Mutating a minibinder against an Alicyclobacillus acyl-CoA thioesterase

The target is an acyl-CoA thioesterase from Alicyclobacillus, or possibly one domain of it. Its site combines an exposed strand with a helical surface that carries a tryptophan and several acidic side chains.

Target sequence: MAVTQITILVRSTEIDVNGHVNNAKYLEYYEWGREDWYEQHGLPYDTLREAGVITVVARAEVDYRSPAKQNDQLTITSWVSQIGRKSFRMKQRITGTNGHLISEAVFVIVTVHPETGIPVPVPDVIAQHTN

Starting minibinder, 94 residues: SNRARPEVADGVLSVEIRMEVPLDKTLTFMFAPKVEADRFLFVVKLIKDADGRPVVVARVSRNGSRPVDIAADTSIRVEGDKRIVTARMRVPLS

Predicted complex (target, then binder):
Amino acid sequence: MAVTQITILVRSTEIDVNGHVNNAKYLEYYEWGREDWYEQHGLPYDTLREAGVITVVARAEVDYRSPAKQNDQLTITSWVSQIGRKSFRMKQRITGTNGHLISEAVFVIVTVHPETGIPVPVPDVIAQHTN
Amino acid sequence: SNRARPEVADGVLSVEIRMEVPLDKTLTFMFAPKVEADRFLFVVKLIKDADGRPVVVARVSRNGSRPVDIAADTSIRVEGDKRIVTARMRVPLS
Repeated sequence: MAVTQITILVRSTEIDVNGHVNNAKYLEYYEWGREDWYEQHGLPYDTLREAGVITVVARAEVDYRSPAKQNDQLTITSWVSQIGRKSFRMKQRITGTNGHLISEAVFVIVTVHPETGIPVPVPDVIAQHTN
Repeated sequence: SNRARPEVADGVLSVEIRMEVPLDKTLTFMFAPKVEADRFLFVVKLIKDADGRPVVVARVSRNGSRPVDIAADTSIRVEGDKRIVTARMRVPLS
């Protein structure tokens, strides 16, 4: 299973009035983790698009286990957990500096043609890195 | 510890990123400062080249665009069992 990680520093501009990271920001962190996963596997956005593929999140399931705070360093871990013909699932986790679980998520991602929006087969590179 | 230090002066956003990476590892570090109405994403990677040597890659994105390579003043120093990586980047705000 090809697992990738990124590290993000939480800054004051990402904190709500309660001193915690806004939930919408977690979705951005997850998105950055997925973009890094694609890039590390030779599929940066432009390469996918030139191959007639864009990814669309069809469903997101997110659990918020504990809050992230200002100056936290967050590790986002990403991997493909299931492969279909025209869709796949990515699991992601967000952990803090000491490894504690902050959030975990599952994203259902559909591969579509960028001009028509019609579902297309998942690229072999993605399928190759699924267990 | 990993850190990022942003500074705005004379219409330029300057960012210094410092990373600590175990000697046999890589790391992708991201920092997303917001300046006025603009959102930036700085990406600094310590990766290995074809010969296994450490290389620093720096990229920036503005307002959700695809990150592109930028010039950075970088250094890599071995300190005990880790590499200390520093990258300094500058982006015009205009």

In the starting design, the binder's third strand pairs with the backbone of target T7 and L9, while its fourth strand faces target E28, W32, D36 and E39. All structures and outcomes here come from computation, and none is measured. Each trial makes one binder mutation in the template, meaning the best design so far.

1. What does F31V do in the binder's third strand? Result: Predicted affinity falls sharply. The phenylalanine ring lies against target L9 and R11, and with valine the complex cannot be modelled reliably. Valine suits strands, but it is probably too short to cover these two side chains. The template keeps F31.

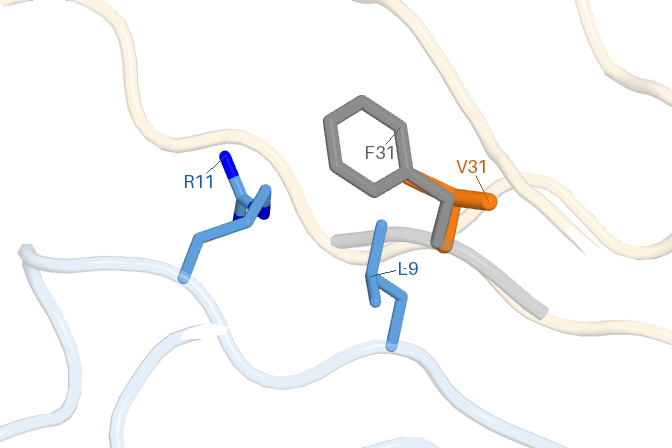
Binder mutation F31V beside target L9 and R11, with the old side chain gray, the new one orange and target residues blue. Each close-up shows one of several predicted models, with close polar atoms joined by dashes; some don't hold up in repeat predictions, and the text doesn't count them.

2. How does the design respond to R83Y, in the seventh strand? Result: The mutation is predicted to strengthen binding, and it joins the template. Neither arginine nor tyrosine makes a consistent contact with the target, so the contacts do not explain the gain. An effect on the binder's own fold is possible.

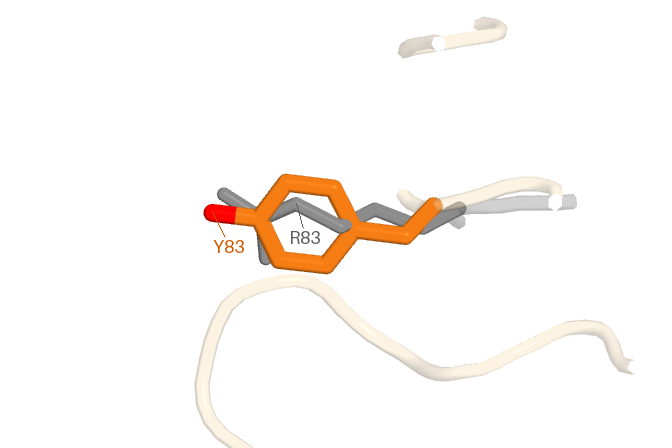
Binder mutation R83Y, with no target residue near enough to draw.

3. What follows when L27S puts a small polar residue in the third strand? Result: Predicted affinity is about the same, and L27 stays. Leucine only grazes target T7, and serine has no lasting contact, so this side chain seems to contribute little. Binder N2 also loses a hydrogen bond to target Q73, at no evident cost.

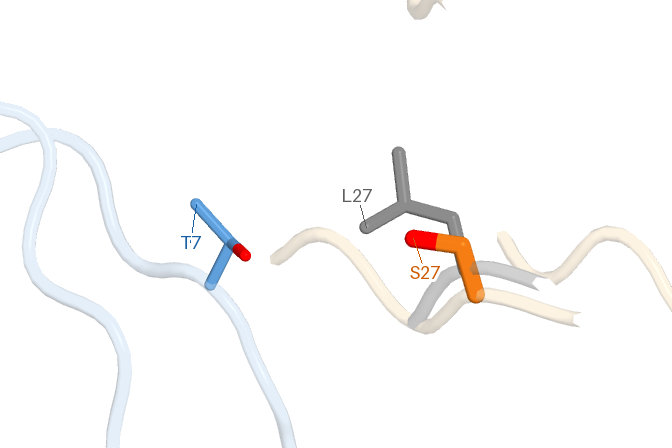
Binder mutation L27S, shown with target T7.

4. What is the effect of L41F, in the fourth strand? Result: It is expected to hurt badly, and the template is unchanged. Leucine rests on target W32, whereas the variant has no dependable placement on the target. Two aromatic rings can pack well together, but this spot may lack room for the larger, more rigid phenylalanine.

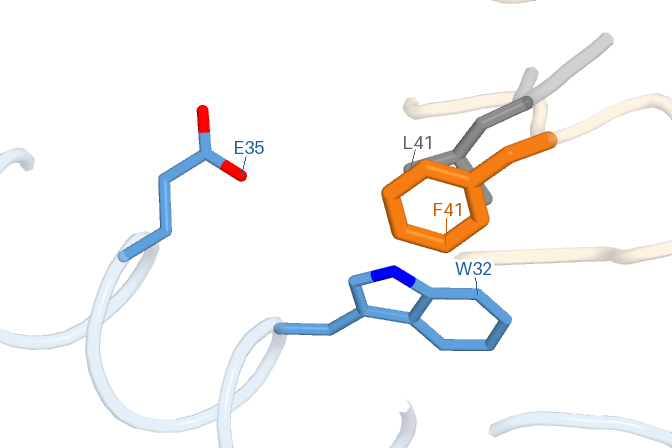
Binder mutation L41F near target W32 and E35.

5. How does T28F fare in the third strand? Result: Predicted binding weakens greatly, so T28 remains. Threonine touches target I6, and its backbone hydrogen-bonds to that of target T7. No convincing complex emerges with phenylalanine, perhaps because its bulk keeps the two strands from coming close enough to pair.

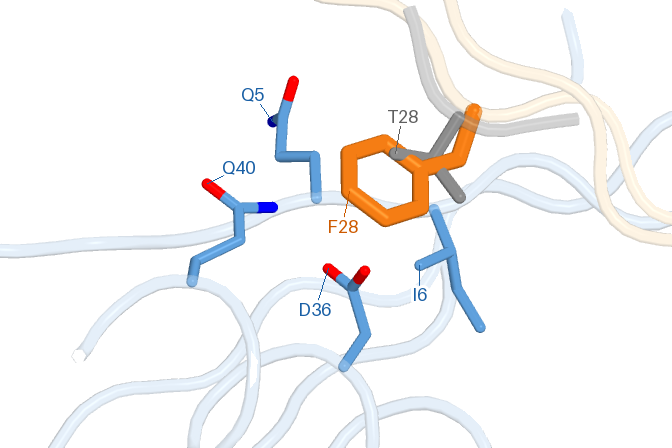
Binder mutation T28F laid onto the earlier design's pose, with target Q5, I6, D36 and Q40.

6. What does K34I change in the loop after the third strand? Result: Predicted affinity barely moves. Lysine has no regular partner on the target in this template, while isoleucine leans against target T13. An added contact does not necessarily make a better design, and the template keeps K34.

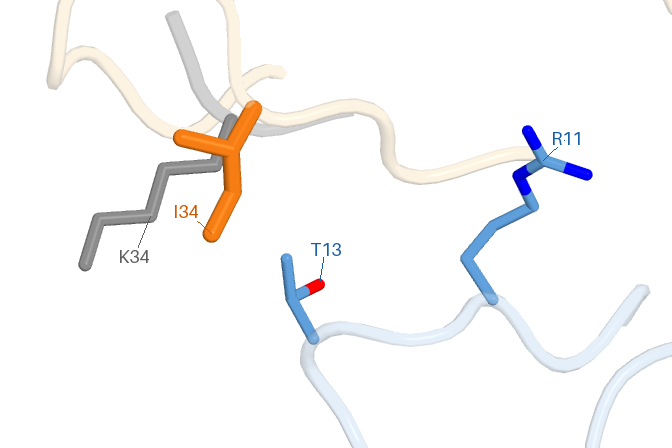
Binder mutation K34I with target R11 and T13.

7. What happens when A32G removes a methyl group from the same loop? Result: Predicted affinity drops steeply, and the mutation is set aside. Alanine sits against target W32, but glycine only brushes that residue and target E14. Lost packing and a more flexible backbone could both contribute.

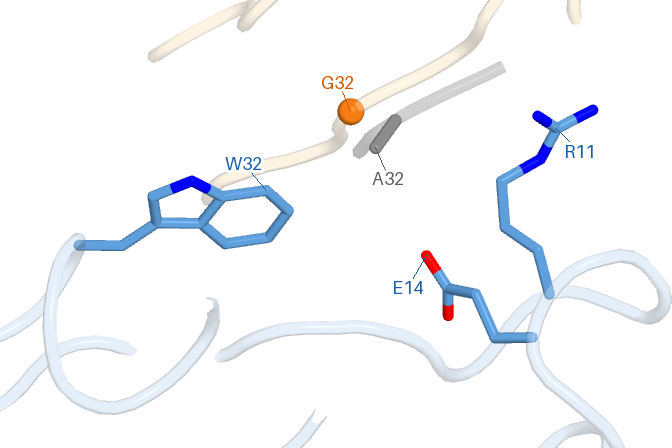
Binder mutation A32G among target R11, E14 and W32.

8. How does M19V, in the second strand, affect the design? Result: Predicted affinity rises, and the template now carries M19V along with R83Y. Neither residue engages the target consistently, leaving the gain unexplained by contacts. Valine's preference for strands might steady the binder's sheet.

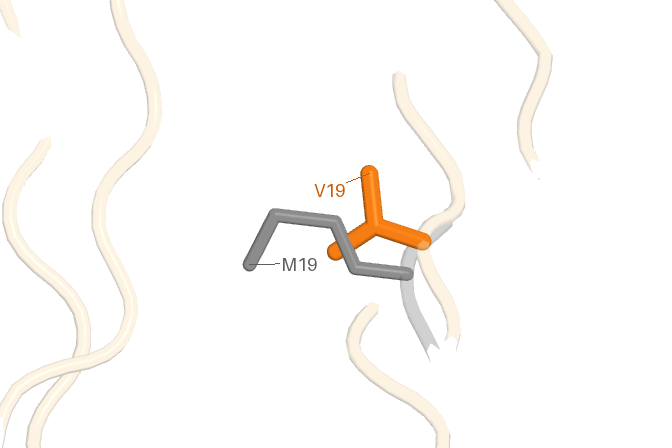
Binder mutation M19V, with no target residue close enough to show.

9. What comes of N2Y, in the loop at the binder's amino terminus? Result: It is predicted to weaken binding severely, so N2 stays. Asparagine lies against target Q73 and hydrogen-bonds to it, while the tyrosine variant cannot be placed with confidence. A long aromatic side chain probably cannot reproduce the small amide's close fit.

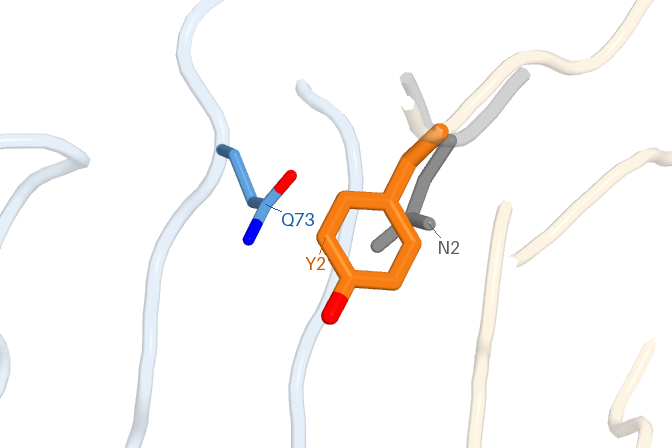
Binder mutation N2Y next to target Q73.

10. What if R39L puts a hydrophobic residue in the fourth strand? Result: Predicted affinity falls a long way, and the template retains R39. Arginine forms a salt bridge with target E28, although it also lies near the positive target K25. Leucine yields no reliable complex, suggesting that the bridge is worth more than any relief from repulsion.

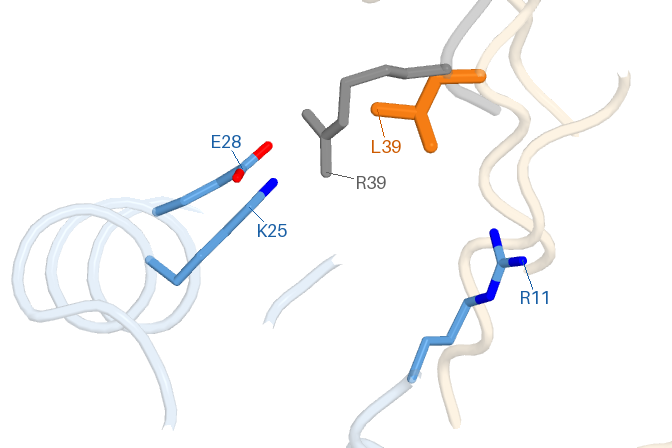
Binder mutation R39L with target R11, K25 and E28.

11. What does R66G do in a later binder loop? Result: The mutation is expected to hurt considerably and is dropped. Arginine makes a salt bridge with target D46, whereas glycine keeps no hold on the target. The missing charge pair is a likely cause, though a looser loop may add to it.

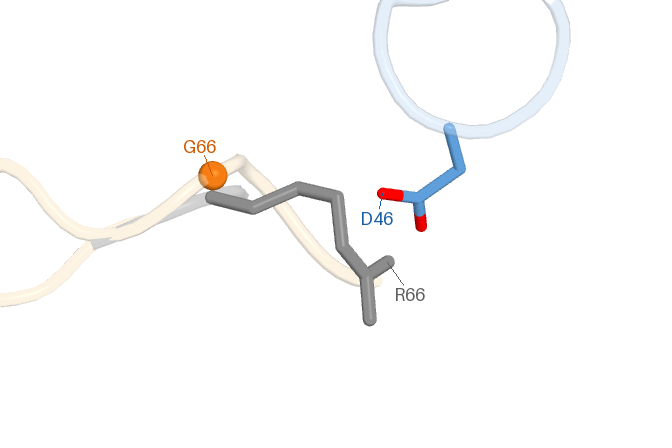
Binder mutation R66G, shown with target D46.

12. How does the third strand take T28N? Result: Predicted binding is essentially unchanged, and T28 is kept. Asparagine preserves the packing with target I6 and the backbone bond to target T7. It adds a hydrogen bond to target D36, and binder R39 gains a salt bridge with target E14, without net benefit. Compared with T28F, this suggests that the position accepts compact polar residues.

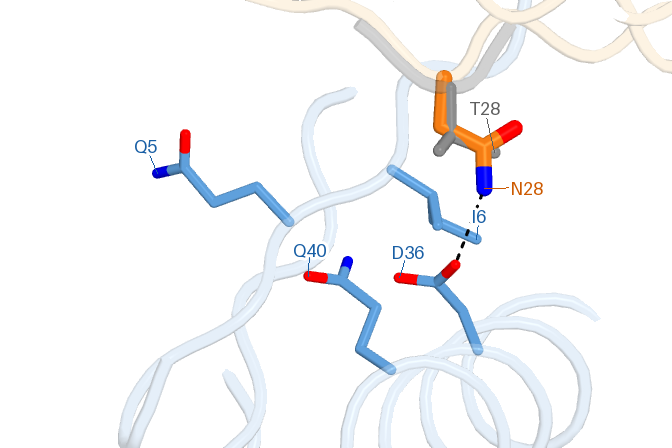
Binder mutation T28N among target Q5, I6, D36 and Q40.

13. What happens when R59E reverses a charge in the fifth strand? Result: There is a large fall in predicted affinity, and R59 remains. Arginine forms a salt bridge with target E39, and the glutamate variant has no well-defined position on the target. Turning an attraction into a repulsion is the likely reason.

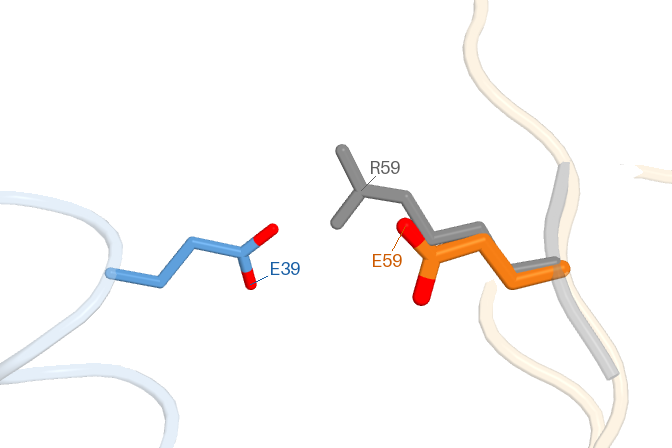
Binder mutation R59E beside target E39.

14. What is the outcome of F29D, in the third strand? Result: Binding is predicted to be much weaker, so the template stands. Phenylalanine covers target T7 and L9, but with aspartate the arrangement of the complex is uncertain. Aspartate offers little nonpolar surface and is a poor strand former, and either trait could undermine the pairing.

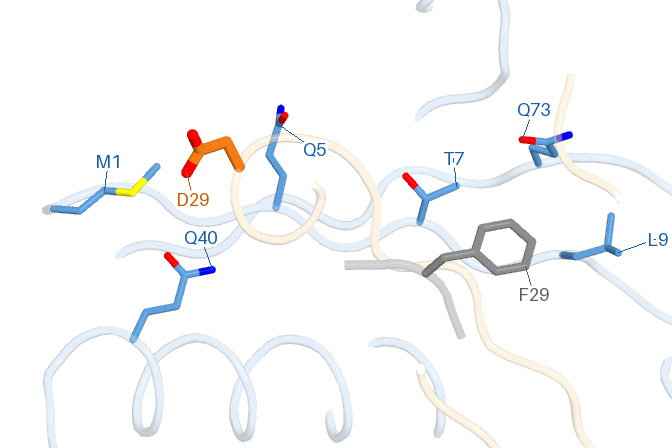
Binder mutation F29D laid onto the earlier design's pose, with target residues including Q5, T7, L9 and Q73.

15. How does A32W fare in the loop after the third strand? Result: Predicted affinity falls heavily, and the mutation is discarded. Alanine fits against target W32, while the tryptophan variant gives no trustworthy complex. Since glycine also fares poorly, the position seems to need some side-chain packing within a limited space.

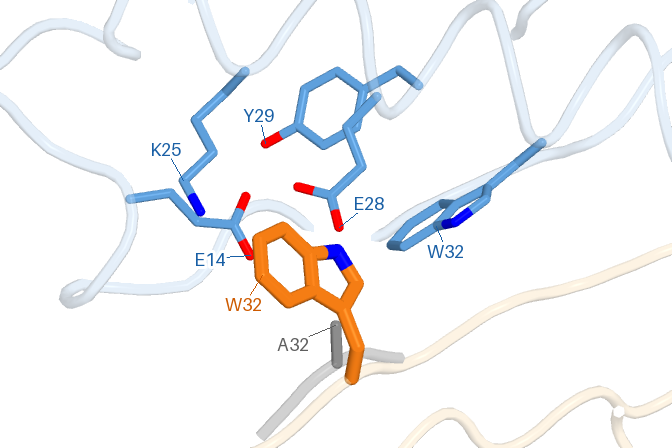
Binder mutation A32W with target E14, K25, E28, Y29 and W32.

16. How does A32P fare at that same position? Result: It is expected to help, and it enters the template. Proline keeps the contact with target W32, reaches target I8 and E14, and makes a backbone hydrogen bond to target T13. Elsewhere, binder A4 gains a backbone hydrogen bond to target R11, and binder R39 a salt bridge with target E14. The compact ring plausibly fills the space while holding the loop in a suitable shape.

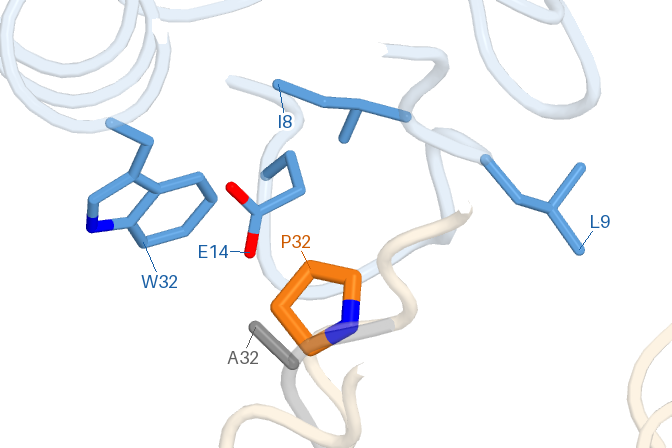
Binder mutation A32P among target I8, L9, E14 and W32.

17. What does K45G do in the fourth strand? Result: It is predicted to weaken binding greatly, so K45 stays. Lysine forms salt bridges with both D36 and E39 on the target, and glycine has no stable contact there. Losing both bridges probably explains the drop, although glycine may also destabilize the strand.

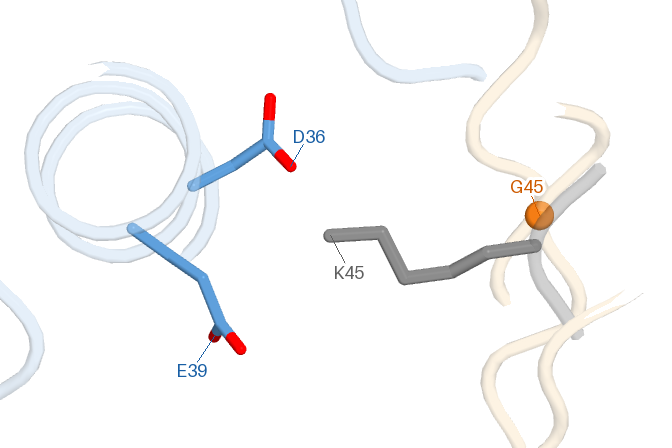
Binder mutation K45G near target D36 and E39.

The best design overall carries M19V, A32P and R83Y. Its interface is modelled with confidence, and its predicted binding is far better than that of the starting design.

Final sequence: SNRARPEVADGVLSVEIRVEVPLDKTLTFMFPPKVEADRFLFVVKLIKDADGRPVVVARVSRNGSRPVDIAADTSIRVEGDKYIVTARMRVPLS

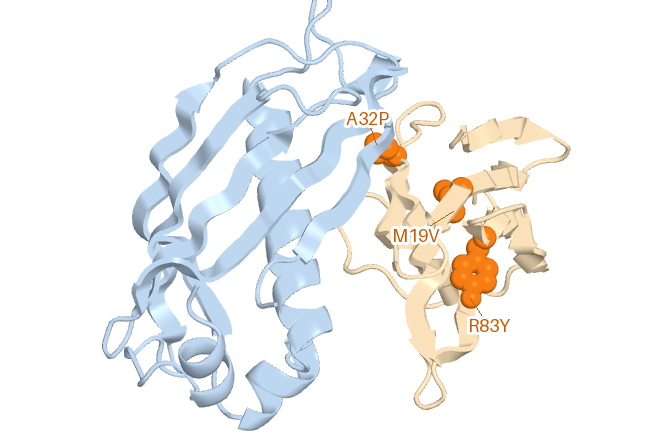
The whole final complex, with the target pale blue, the binder pale orange and the side chains that differ from the start as orange spheres.

For this target, the predictions favor a binder strand, here positions 28 to 31, that pairs with the backbone of target T7 and L9. They favor a compact polar residue at binder position 28 and phenylalanines at 29 and 31 to cover target T7, L9 and R11. Around target W32, they favor proline at binder position 32 and leucine at 41. Binder M30 packs there too, though no trial tests it. Away from the interface, binder V19 and Y83 are preferred for reasons the contacts do not reveal.

Around this core, the predictions favor positive side chains facing the target's acidic ones: binder R39 with target E14 and E28, binder K45 with target D36 and E39, and binder R59 with target E39. They also favor keeping binder N2 against target Q73, and keeping binder R66, which pairs with target D46 earlier but rests on target Y45 in the final model. In the binder, they disfavor aromatic bulk at positions 2, 28, 32 and 41, glycine at 32, 45 and 66, trading the rings at 29 and 31 for short side chains, and removing or reversing the positive charges that form salt bridges.